Interviewer: The target is a bacterial methionine--tRNA ligase: MSNDLPKQAETRSAAETLSPSVDSSEIVNAGTPAIQAAAQQADEQIDIELFGRVKLRVGQIESAEKIEKSKKLLKLQVNLGPTYGKRQILAGISQFYQPEELVGRKIVVVANLKPAKLMGEESQGMLLAASNQDLSVLNLVDPGQDLEVGSEVR

The starting design is a 64-residue minibinder: SYYLDELEKLFTRLFEGEISKSEYLRRFEQLYDDVIREASEGDREYIREELEDRHFFYMLMYPQ

Here is the predicted structure of the unmutated complex.
Amino acid sequence: MSNDLPKQAETRSAAETLSPSVDSSEIVNAGTPAIQAAAQQADEQIDIELFGRVKLRVGQIESAEKIEKSKKLLKLQVNLGPTYGKRQILAGISQFYQPEELVGRKIVVVANLKPAKLMGEESQGMLLAASNQDLSVLNLVDPGQDLEVGSEVR
Amino acid sequence: SYYLDELEKLFTRLFEGEISKSEYLRRFEQLYDDVIREASEGDREYIREELEDRHFFYMLMYPQ
Repeated sequence: MSNDLPKQAETRSAAETLSPSVDSSEIVNAGTPAIQAAAQQADEQIDIELFGRVKLRVGQIESAEKIEKSKKLLKLQVNLGPTYGKRQILAGISQFYQPEELVGRKIVVVANLKPAKLMGEESQGMLLAASNQDLSVLNLVDPGQDLEVGSEVR
Repeated sequence: SYYLDELEKLFTRLFEGEISKSEYLRRFEQLYDDVIREASEGDREYIREELEDRHFFYMLMYPQ
């Protein structure tokens, strides 16, 4: 941690949300701050109920395009099936995948994230990718091709 | 809001390699403190929560 963590902002967020003495502690608010604090320590465990609140789905990329002002960001249109529908998802994978090779590919998506904006575009989820530490290798998590779009990942 | 727009601009600079993660974190802290000084009392908690949520989303998107 070479002086790079803004202790105040991240610590306060985790601490303030963690402090509720509420019996619904395994619900989103009580669990979220504990998970952020644990992620900073890397090896702290989470409850199965927290993991179960993360909704992962098989998605299929229907189109992909580069964002003109970005060297890294792709804008994907992804079908998540009947429950979650079609989504725009932004992903920093342009240096590892060309848009044309992505069309038709099935991926794993976190379907229940709040939307977020980057470079004037909205992201309505986050795909899962695995990478090494120096980011010389990145692979999209592959659910296989024989599953229906919208299948659960657990 | 003005603060989320500023955070988006700041993260874009980090994401595109224009500033370091340390500089991003430093400026995020400044932006977070600016909410206390500048936002109305009724809006402060909401804006800070939105900034924190967006910040964590960005940190998951930026693995380094």

How does it sit?

Designer: Its first and third helices lie against the target. Helix 1 meets the target loop from Ser70 to Leu73, helix 3 covers target Leu113, Ala116 and Met126, and both touch target Leu118. All structures and outcomes here are computed predictions, untested by experiment.

Interviewer: The first round changes binder glutamate 16 to valine and isoleucine 36 to threonine. Glu16 hydrogen-bonds to target Ser70 and the Lys71 backbone; Ile36 has no stable contact. Hypothetically, is binding worse or better?

Designer: Far worse, by prediction, with no reliable placement. Valine cannot make those side-chain bonds, though either substitution could contribute. The starting design remains our template, the best so far.

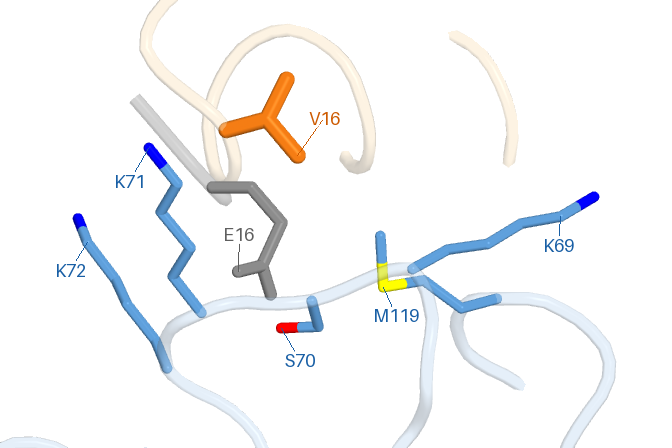
Glutamate 16 to valine, with the old side chain gray, the new orange, and target residues including Ser70 and Lys71 blue. Dashes in these pictures mark polar contacts in a single prediction; the text follows the consensus of the predictions, so the two can differ.

Interviewer: Next come glutamate 8 to glutamine and arginine 54 to isoleucine. Glu8 hydrogen-bonds to the target backbone at Met119 and Gly120; Arg54 rests against target Ala116. Would they tighten or loosen the grip?

Designer: Loosen it, the model suggests, leaving the pose uncertain. Those backbone groups may prefer a charged acceptor, but the two effects aren't separated.

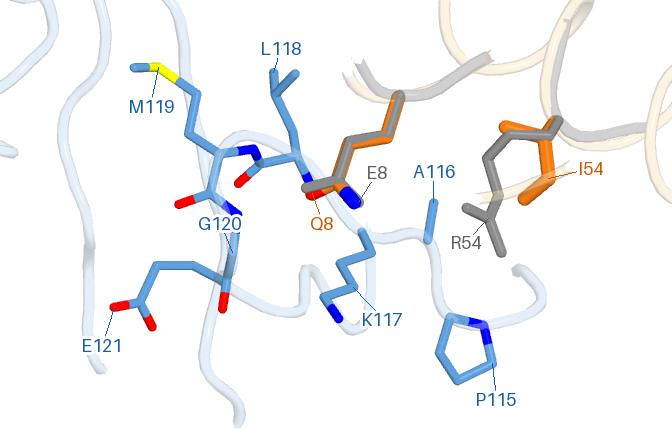
Glutamate 8 to glutamine and arginine 54 to isoleucine, overlaid on the earlier pose near target Ala116, Met119 and Gly120.

Interviewer: Binder Tyr58 hydrogen-bonds to the backbone of target Lys117 and touches Leu118. Does tyrosine 58 to phenylalanine cost us anything?

Designer: Yes, predicted binding drops, and no clear pose emerges. Only the hydroxyl is removed, so its hydrogen bond probably matters.

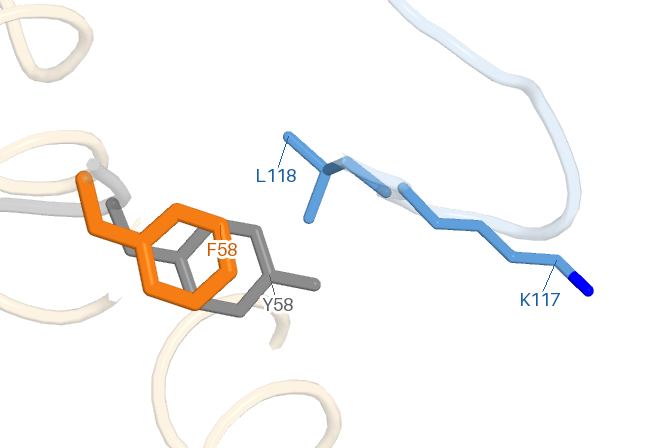
Tyrosine 58 to phenylalanine beside target Lys117 and Leu118.

Interviewer: Predict the consequence of glutamate 16 to valine with glutamate 29 to phenylalanine. Glu16 holds the target's Ser70 loop; Glu29, on helix 2, has no regular partner.

Designer: Probably much weaker engagement, with no dependable pose. Both rounds containing Val16 fare badly, which casts suspicion on that shared substitution.

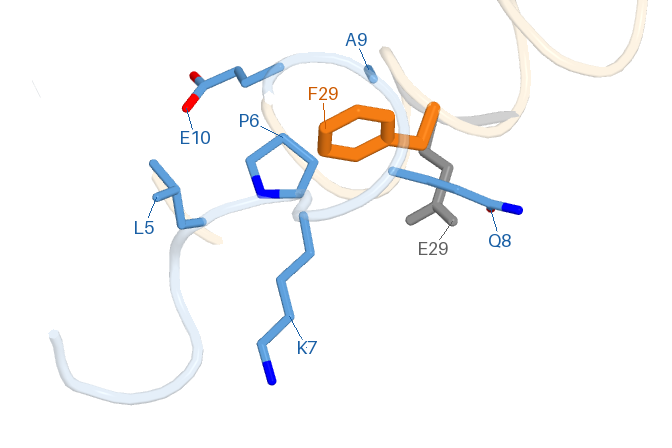
Glutamate 29 to phenylalanine, overlaid on the earlier pose near target Leu5 through Glu10.

Interviewer: Binder Glu50, on helix 3, only grazes target Lys114. Is binding lost with glutamate 50 to methionine?

Designer: No, it's predicted to be preserved. The pose shifts and methionine finds no lasting contact, suggesting that the original touch adds little. The template stays.

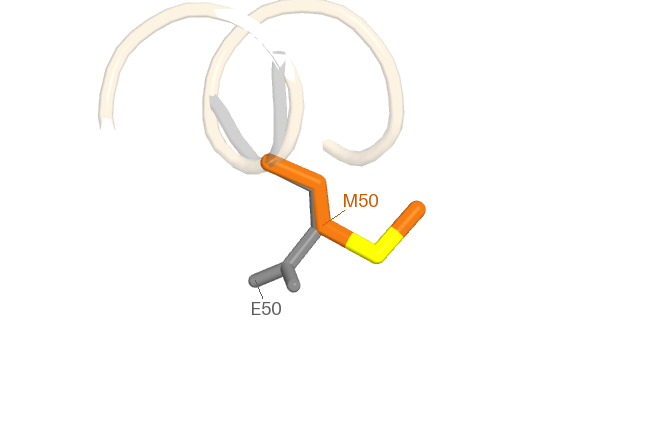
Glutamate 50 to methionine, with the old binder overlaid on the new pose and no target residue close enough to draw.

Interviewer: Binder Phe57 lies against target Leu113, Ala116 and Met126. Would phenylalanine 57 to methionine make binding worse or better?

Designer: Worse, in the model, and the placement becomes doubtful. A flexible chain probably covers this hydrophobic patch less well than a broad ring.

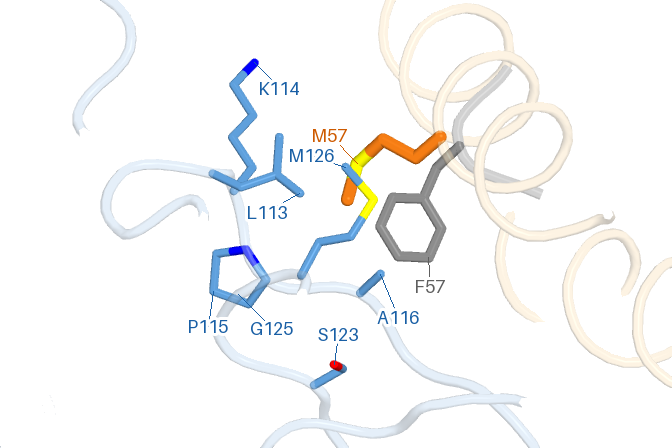
Phenylalanine 57 to methionine among target Leu113, Ala116 and Met126.

Interviewer: Take glutamate 16 to aspartate with leucine 25 to glutamine. Glu16 bonds to target Ser70 and Lys71; Leu25 has no consistent contact. Tighter or looser?

Designer: Looser is the prediction, without a settled pose. Aspartate keeps the charge but may be too short to reach the loop. Losing the leucine could also disturb helix 2.

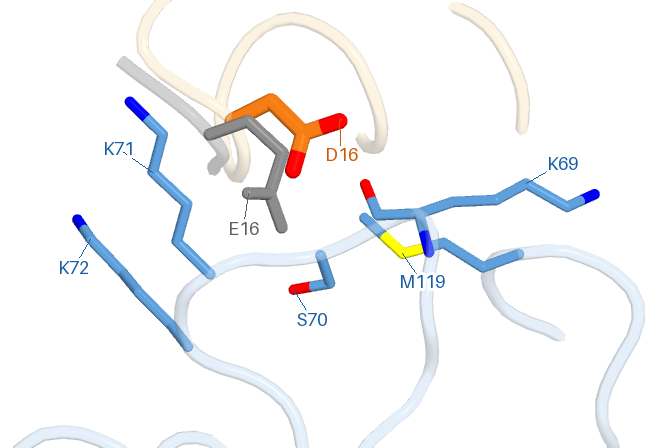
Glutamate 16 to aspartate near target Ser70 and Lys71.

Interviewer: Does phenylalanine 57 to tryptophan cost anything at the target's Leu113, Ala116 and Met126 patch?

Designer: No, it gains predicted binding. The binder shifts, and Trp57 touches target Ala116, Leu118, Ser123 and Met126, while binder Met61 leaves target Leu118. The larger ring seems to fill the patch more fully. This becomes the template.

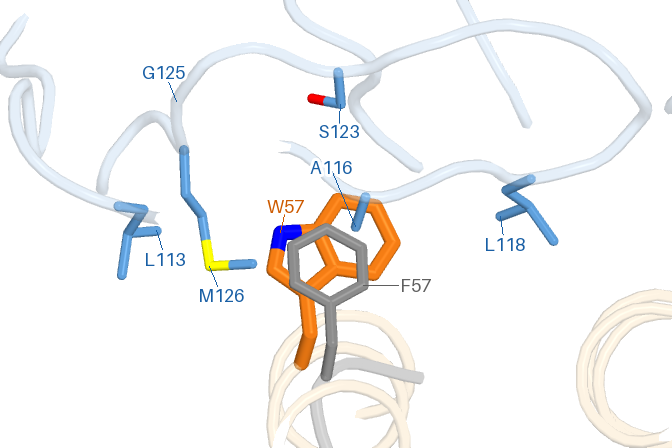
Phenylalanine 57 to tryptophan among target Ala116, Leu118, Ser123 and Met126.

Interviewer: On helix 3, Arg48 leans on target Gln8, while His55 has no steady partner. What follows from arginine 48 to histidine with histidine 55 to valine?

Designer: I expect much weaker engagement; the model cannot place it reliably. Histidine may lack arginine's reach, and valine suits helices poorly, so either could be responsible.

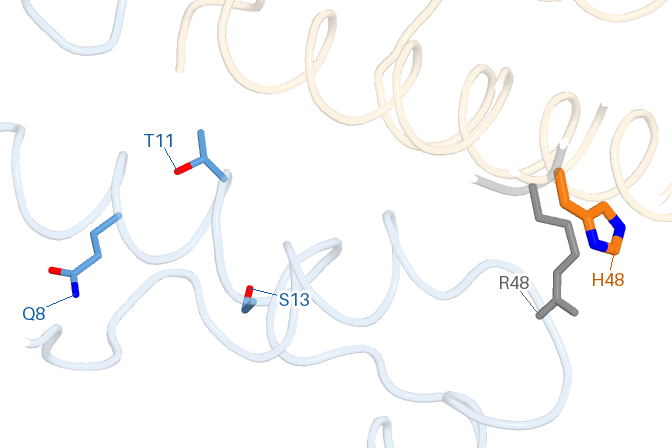
Arginine 48 to histidine near target Gln8, Thr11 and Ser13.

Interviewer: Is binding lost with tyrosine 58 to glutamine, where the tyrosine meets target Leu118 and the Lys117 backbone?

Designer: Yes, predicted binding declines sharply, and the pose is unresolved. Glutamine can hydrogen-bond but has no ring. Together with the phenylalanine result, this suggests the site wants both ring and hydroxyl.

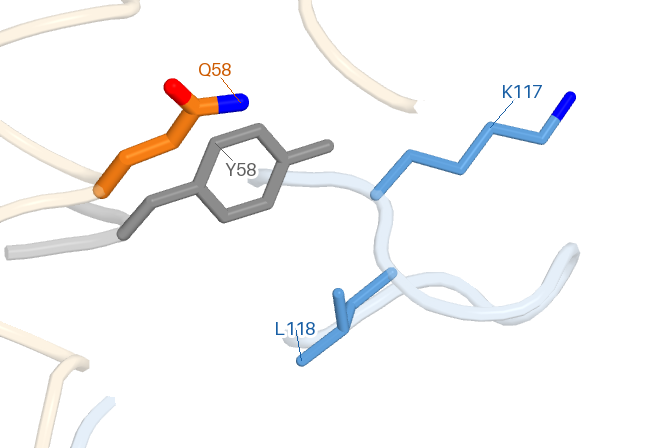
Tyrosine 58 to glutamine beside target Lys117 and Leu118.

Interviewer: Binder Asp53 just brushes target Lys114. Hypothetically, is aspartate 53 to isoleucine worse or better for binding?

Designer: Worse, as modelled. Isoleucine still brushes that lysine, but the pose moves. Binder Glu50 gains a salt bridge to target Lys114 and binder Met61 regains target Leu118, while binder Glu16 loses its bond to the target's Lys71 backbone. That loss may outweigh the gains.

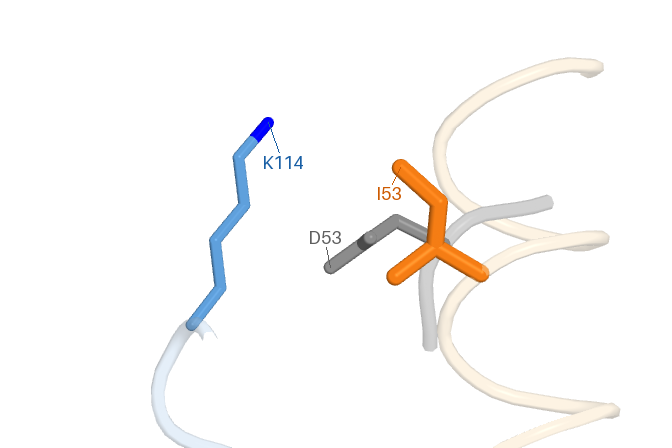
Aspartate 53 to isoleucine beside target Lys114.

Interviewer: In this template, Glu50 has no stable target contact. Would glutamate 50 to tyrosine tighten or loosen the grip?

Designer: Loosen it, by prediction. The binder adopts a different pose, with tyrosine skimming target Leu5, Pro6 and Lys7. Those faint contacts don't explain the decline.

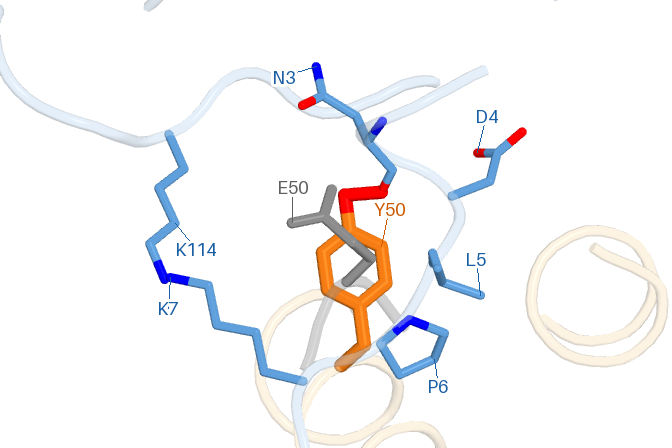
Glutamate 50 to tyrosine near target Leu5, Pro6, Lys7 and Lys114.

Interviewer: Binder Phe11 presses against target Leu118, and binder Arg48 against target Gln8. Do phenylalanine 11 to methionine and arginine 48 to glutamine cost us anything?

Designer: Yes, much of the computed binding is lost, along with any trustworthy pose. Removing the ring may uncover Leu118, but both rounds replacing Arg48 fare badly, so the blame is unclear.

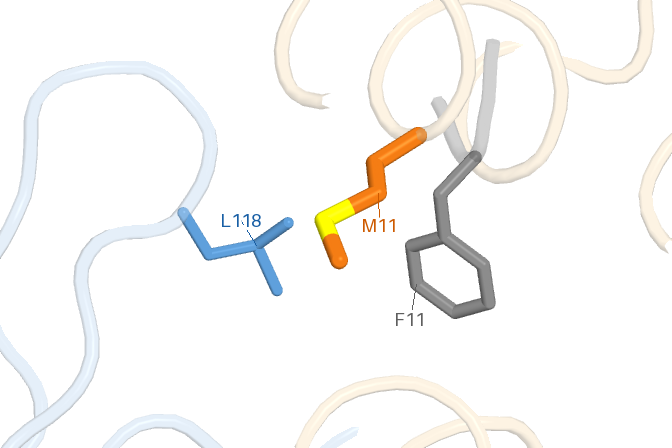
Phenylalanine 11 to methionine beside target Leu118.

Interviewer: Predict the consequence of glutamate 16 to alanine with leucine 25 to isoleucine. Of the old residues, only Glu16 holds the target, at Ser70 and Lys71.

Designer: Far weaker engagement is expected, with no convincing placement. Alanine removes the hydrogen-bonding group. Every variant lacking Glu16 does worse, although each carries a second substitution.

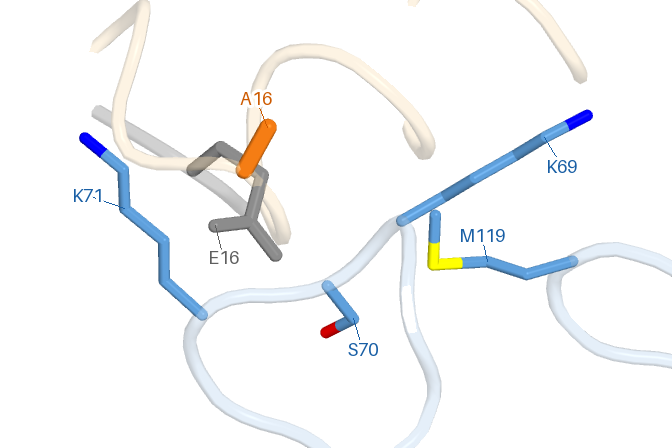
Glutamate 16 to alanine near target Ser70 and Lys71.

Interviewer: Binder Phe56, on helix 3, makes no lasting target contact. Is binding lost with phenylalanine 56 to leucine?

Designer: No, it's gained in the prediction. The pose adjusts and Leu56 meets target Ala38. Leucine may fit there more easily, and it generally favors helices. It joins Trp57 in the template.

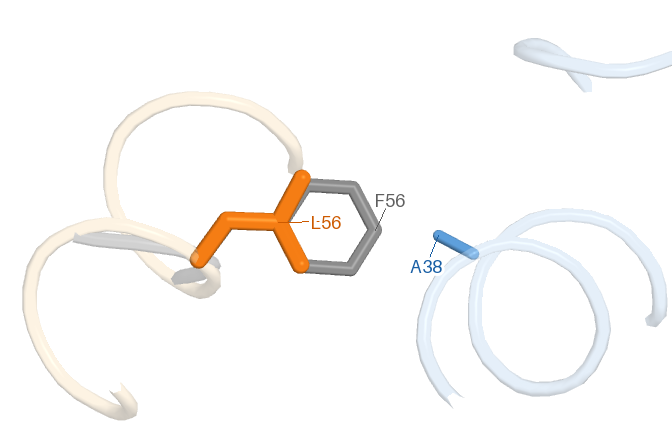
Phenylalanine 56 to leucine near target Ala38, with the old binder overlaid on the new pose.

Interviewer: Binder Phe28, on helix 2, rests on target Ile35. Would phenylalanine 28 to leucine make binding worse or better?

Designer: Neither, by prediction. The binder shifts, Leu28 has no steady partner, and binder Tyr32 leaves target Thr32. These helix 2 contacts appear dispensable. The template keeps Phe28.

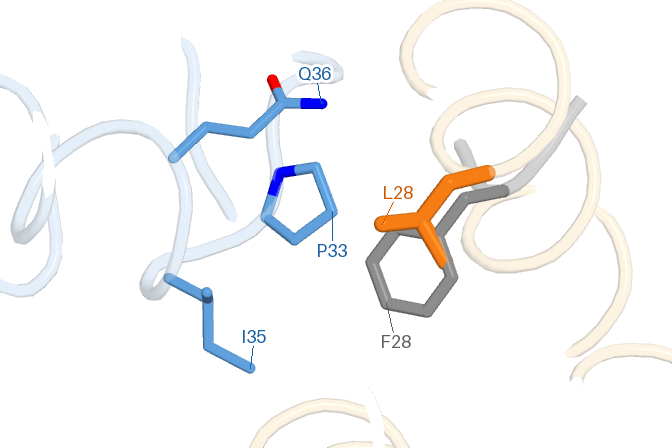
Phenylalanine 28 to leucine near target Pro33, Ile35 and Gln36.

Interviewer: Now take tyrosine 32 to methionine and tyrosine 62 to aspartate. Tyr32 touches target Thr32; Tyr62, in the binder's tail, has no regular contact. Would the grip tighten or loosen?

Designer: Tighten, the model suggests. In the shifted pose, Met32 has no stable contact, while Asp62 forms a salt bridge with target Lys72. That charge pairing is a plausible cause, though neither substitution is tried alone. Both enter the template.

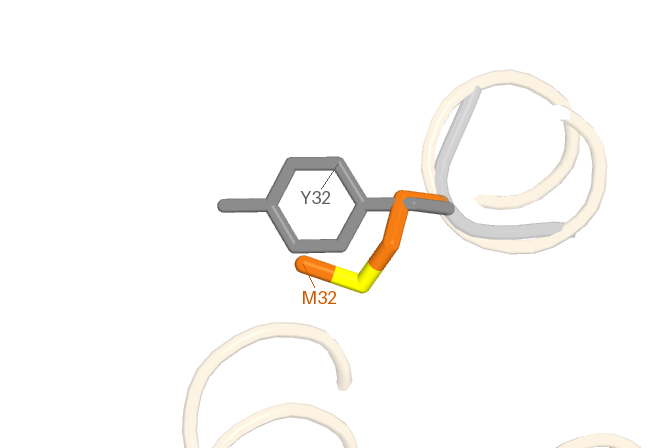
Tyrosine 32 to methionine, with the old binder overlaid on the new pose and no target residue close enough to draw.

Interviewer: Binder Phe15 lies against target Lys72, Leu73 and Leu118, its backbone bonding to that lysine. Binder Arg54 touches target Ala116. Do phenylalanine 15 to threonine and arginine 54 to tryptophan cost anything?

Designer: Yes, predicted binding falls steeply, and no firm pose remains. Threonine may leave a hydrophobic gap, tryptophan may crowd Ala116, or both.

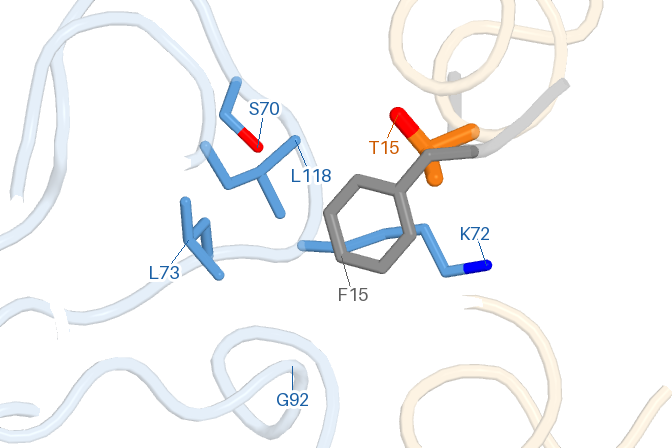
Phenylalanine 15 to threonine, overlaid on the earlier pose near target Lys72, Leu73 and Leu118.

Interviewer: In the binder's tail, Pro63 sits against target Leu135. Predict the consequence of proline 63 to valine.

Designer: Probably no change in computed engagement. Valine grazes target Ser131 and Leu135 as the pose shifts. Binder Glu8 gains a salt bridge to target Lys117, but binder Phe15 loses its bond to target Lys72, and binder Trp57 leaves target Leu113. These changes may cancel out. Pro63 stays.

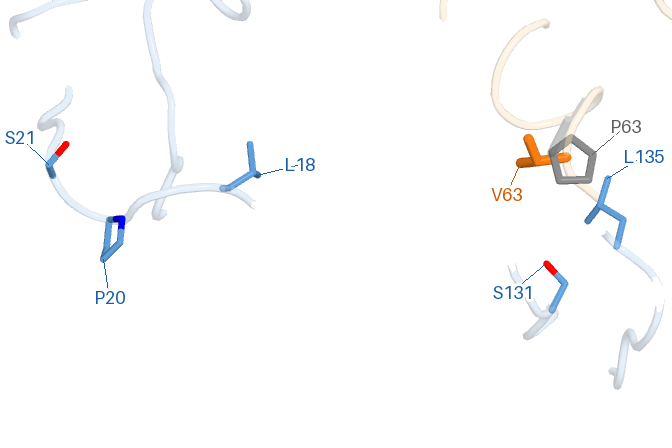
Proline 63 to valine near target Ser131 and Leu135.

Interviewer: Which design is best overall?

Designer: The one carrying phenylalanine 57 to tryptophan, phenylalanine 56 to leucine, tyrosine 32 to methionine and tyrosine 62 to aspartate. It is predicted to bind far better than the start, with a confidently modelled interface.

Its sequence is: SYYLDELEKLFTRLFEGEISKSEYLRRFEQLMDDVIREASEGDREYIREELEDRHLWYMLMDPQ

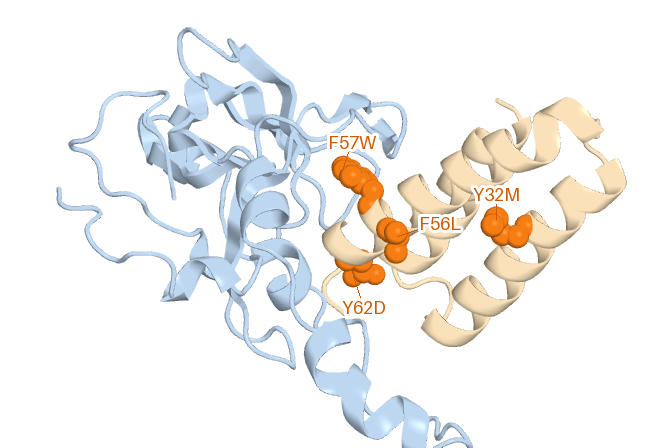
The final complex, with the target pale blue, the binder pale orange, and side chains that differ from the start as orange spheres.

Interviewer: What does this target want from a binder?

Designer: The predictions favor aromatic side chains around target Leu118. The clearest cases are a large ring at binder position 57, where tryptophan is best of those tried, and tyrosine at 58, whose hydroxyl reaches the target backbone. Binder Phe11 and Phe15 probably complete that cluster, though their evidence comes from paired substitutions.

Around it, with the same caveat, they favor acids: glutamate at 16 for the target's Ser70 loop, glutamate at 8 for its Met119 and Gly120 backbone, and aspartate at 62 for its Lys72. They also favor leucine at 56 and keeping binder Arg48 and Arg54, while positions 28 and 63 allow some latitude.

They argue against shrinking the central aromatics, shortening Glu16, or placing isoleucine at 53 or tyrosine at 50, where even a peripheral substitution can move the binder and weaken predicted binding.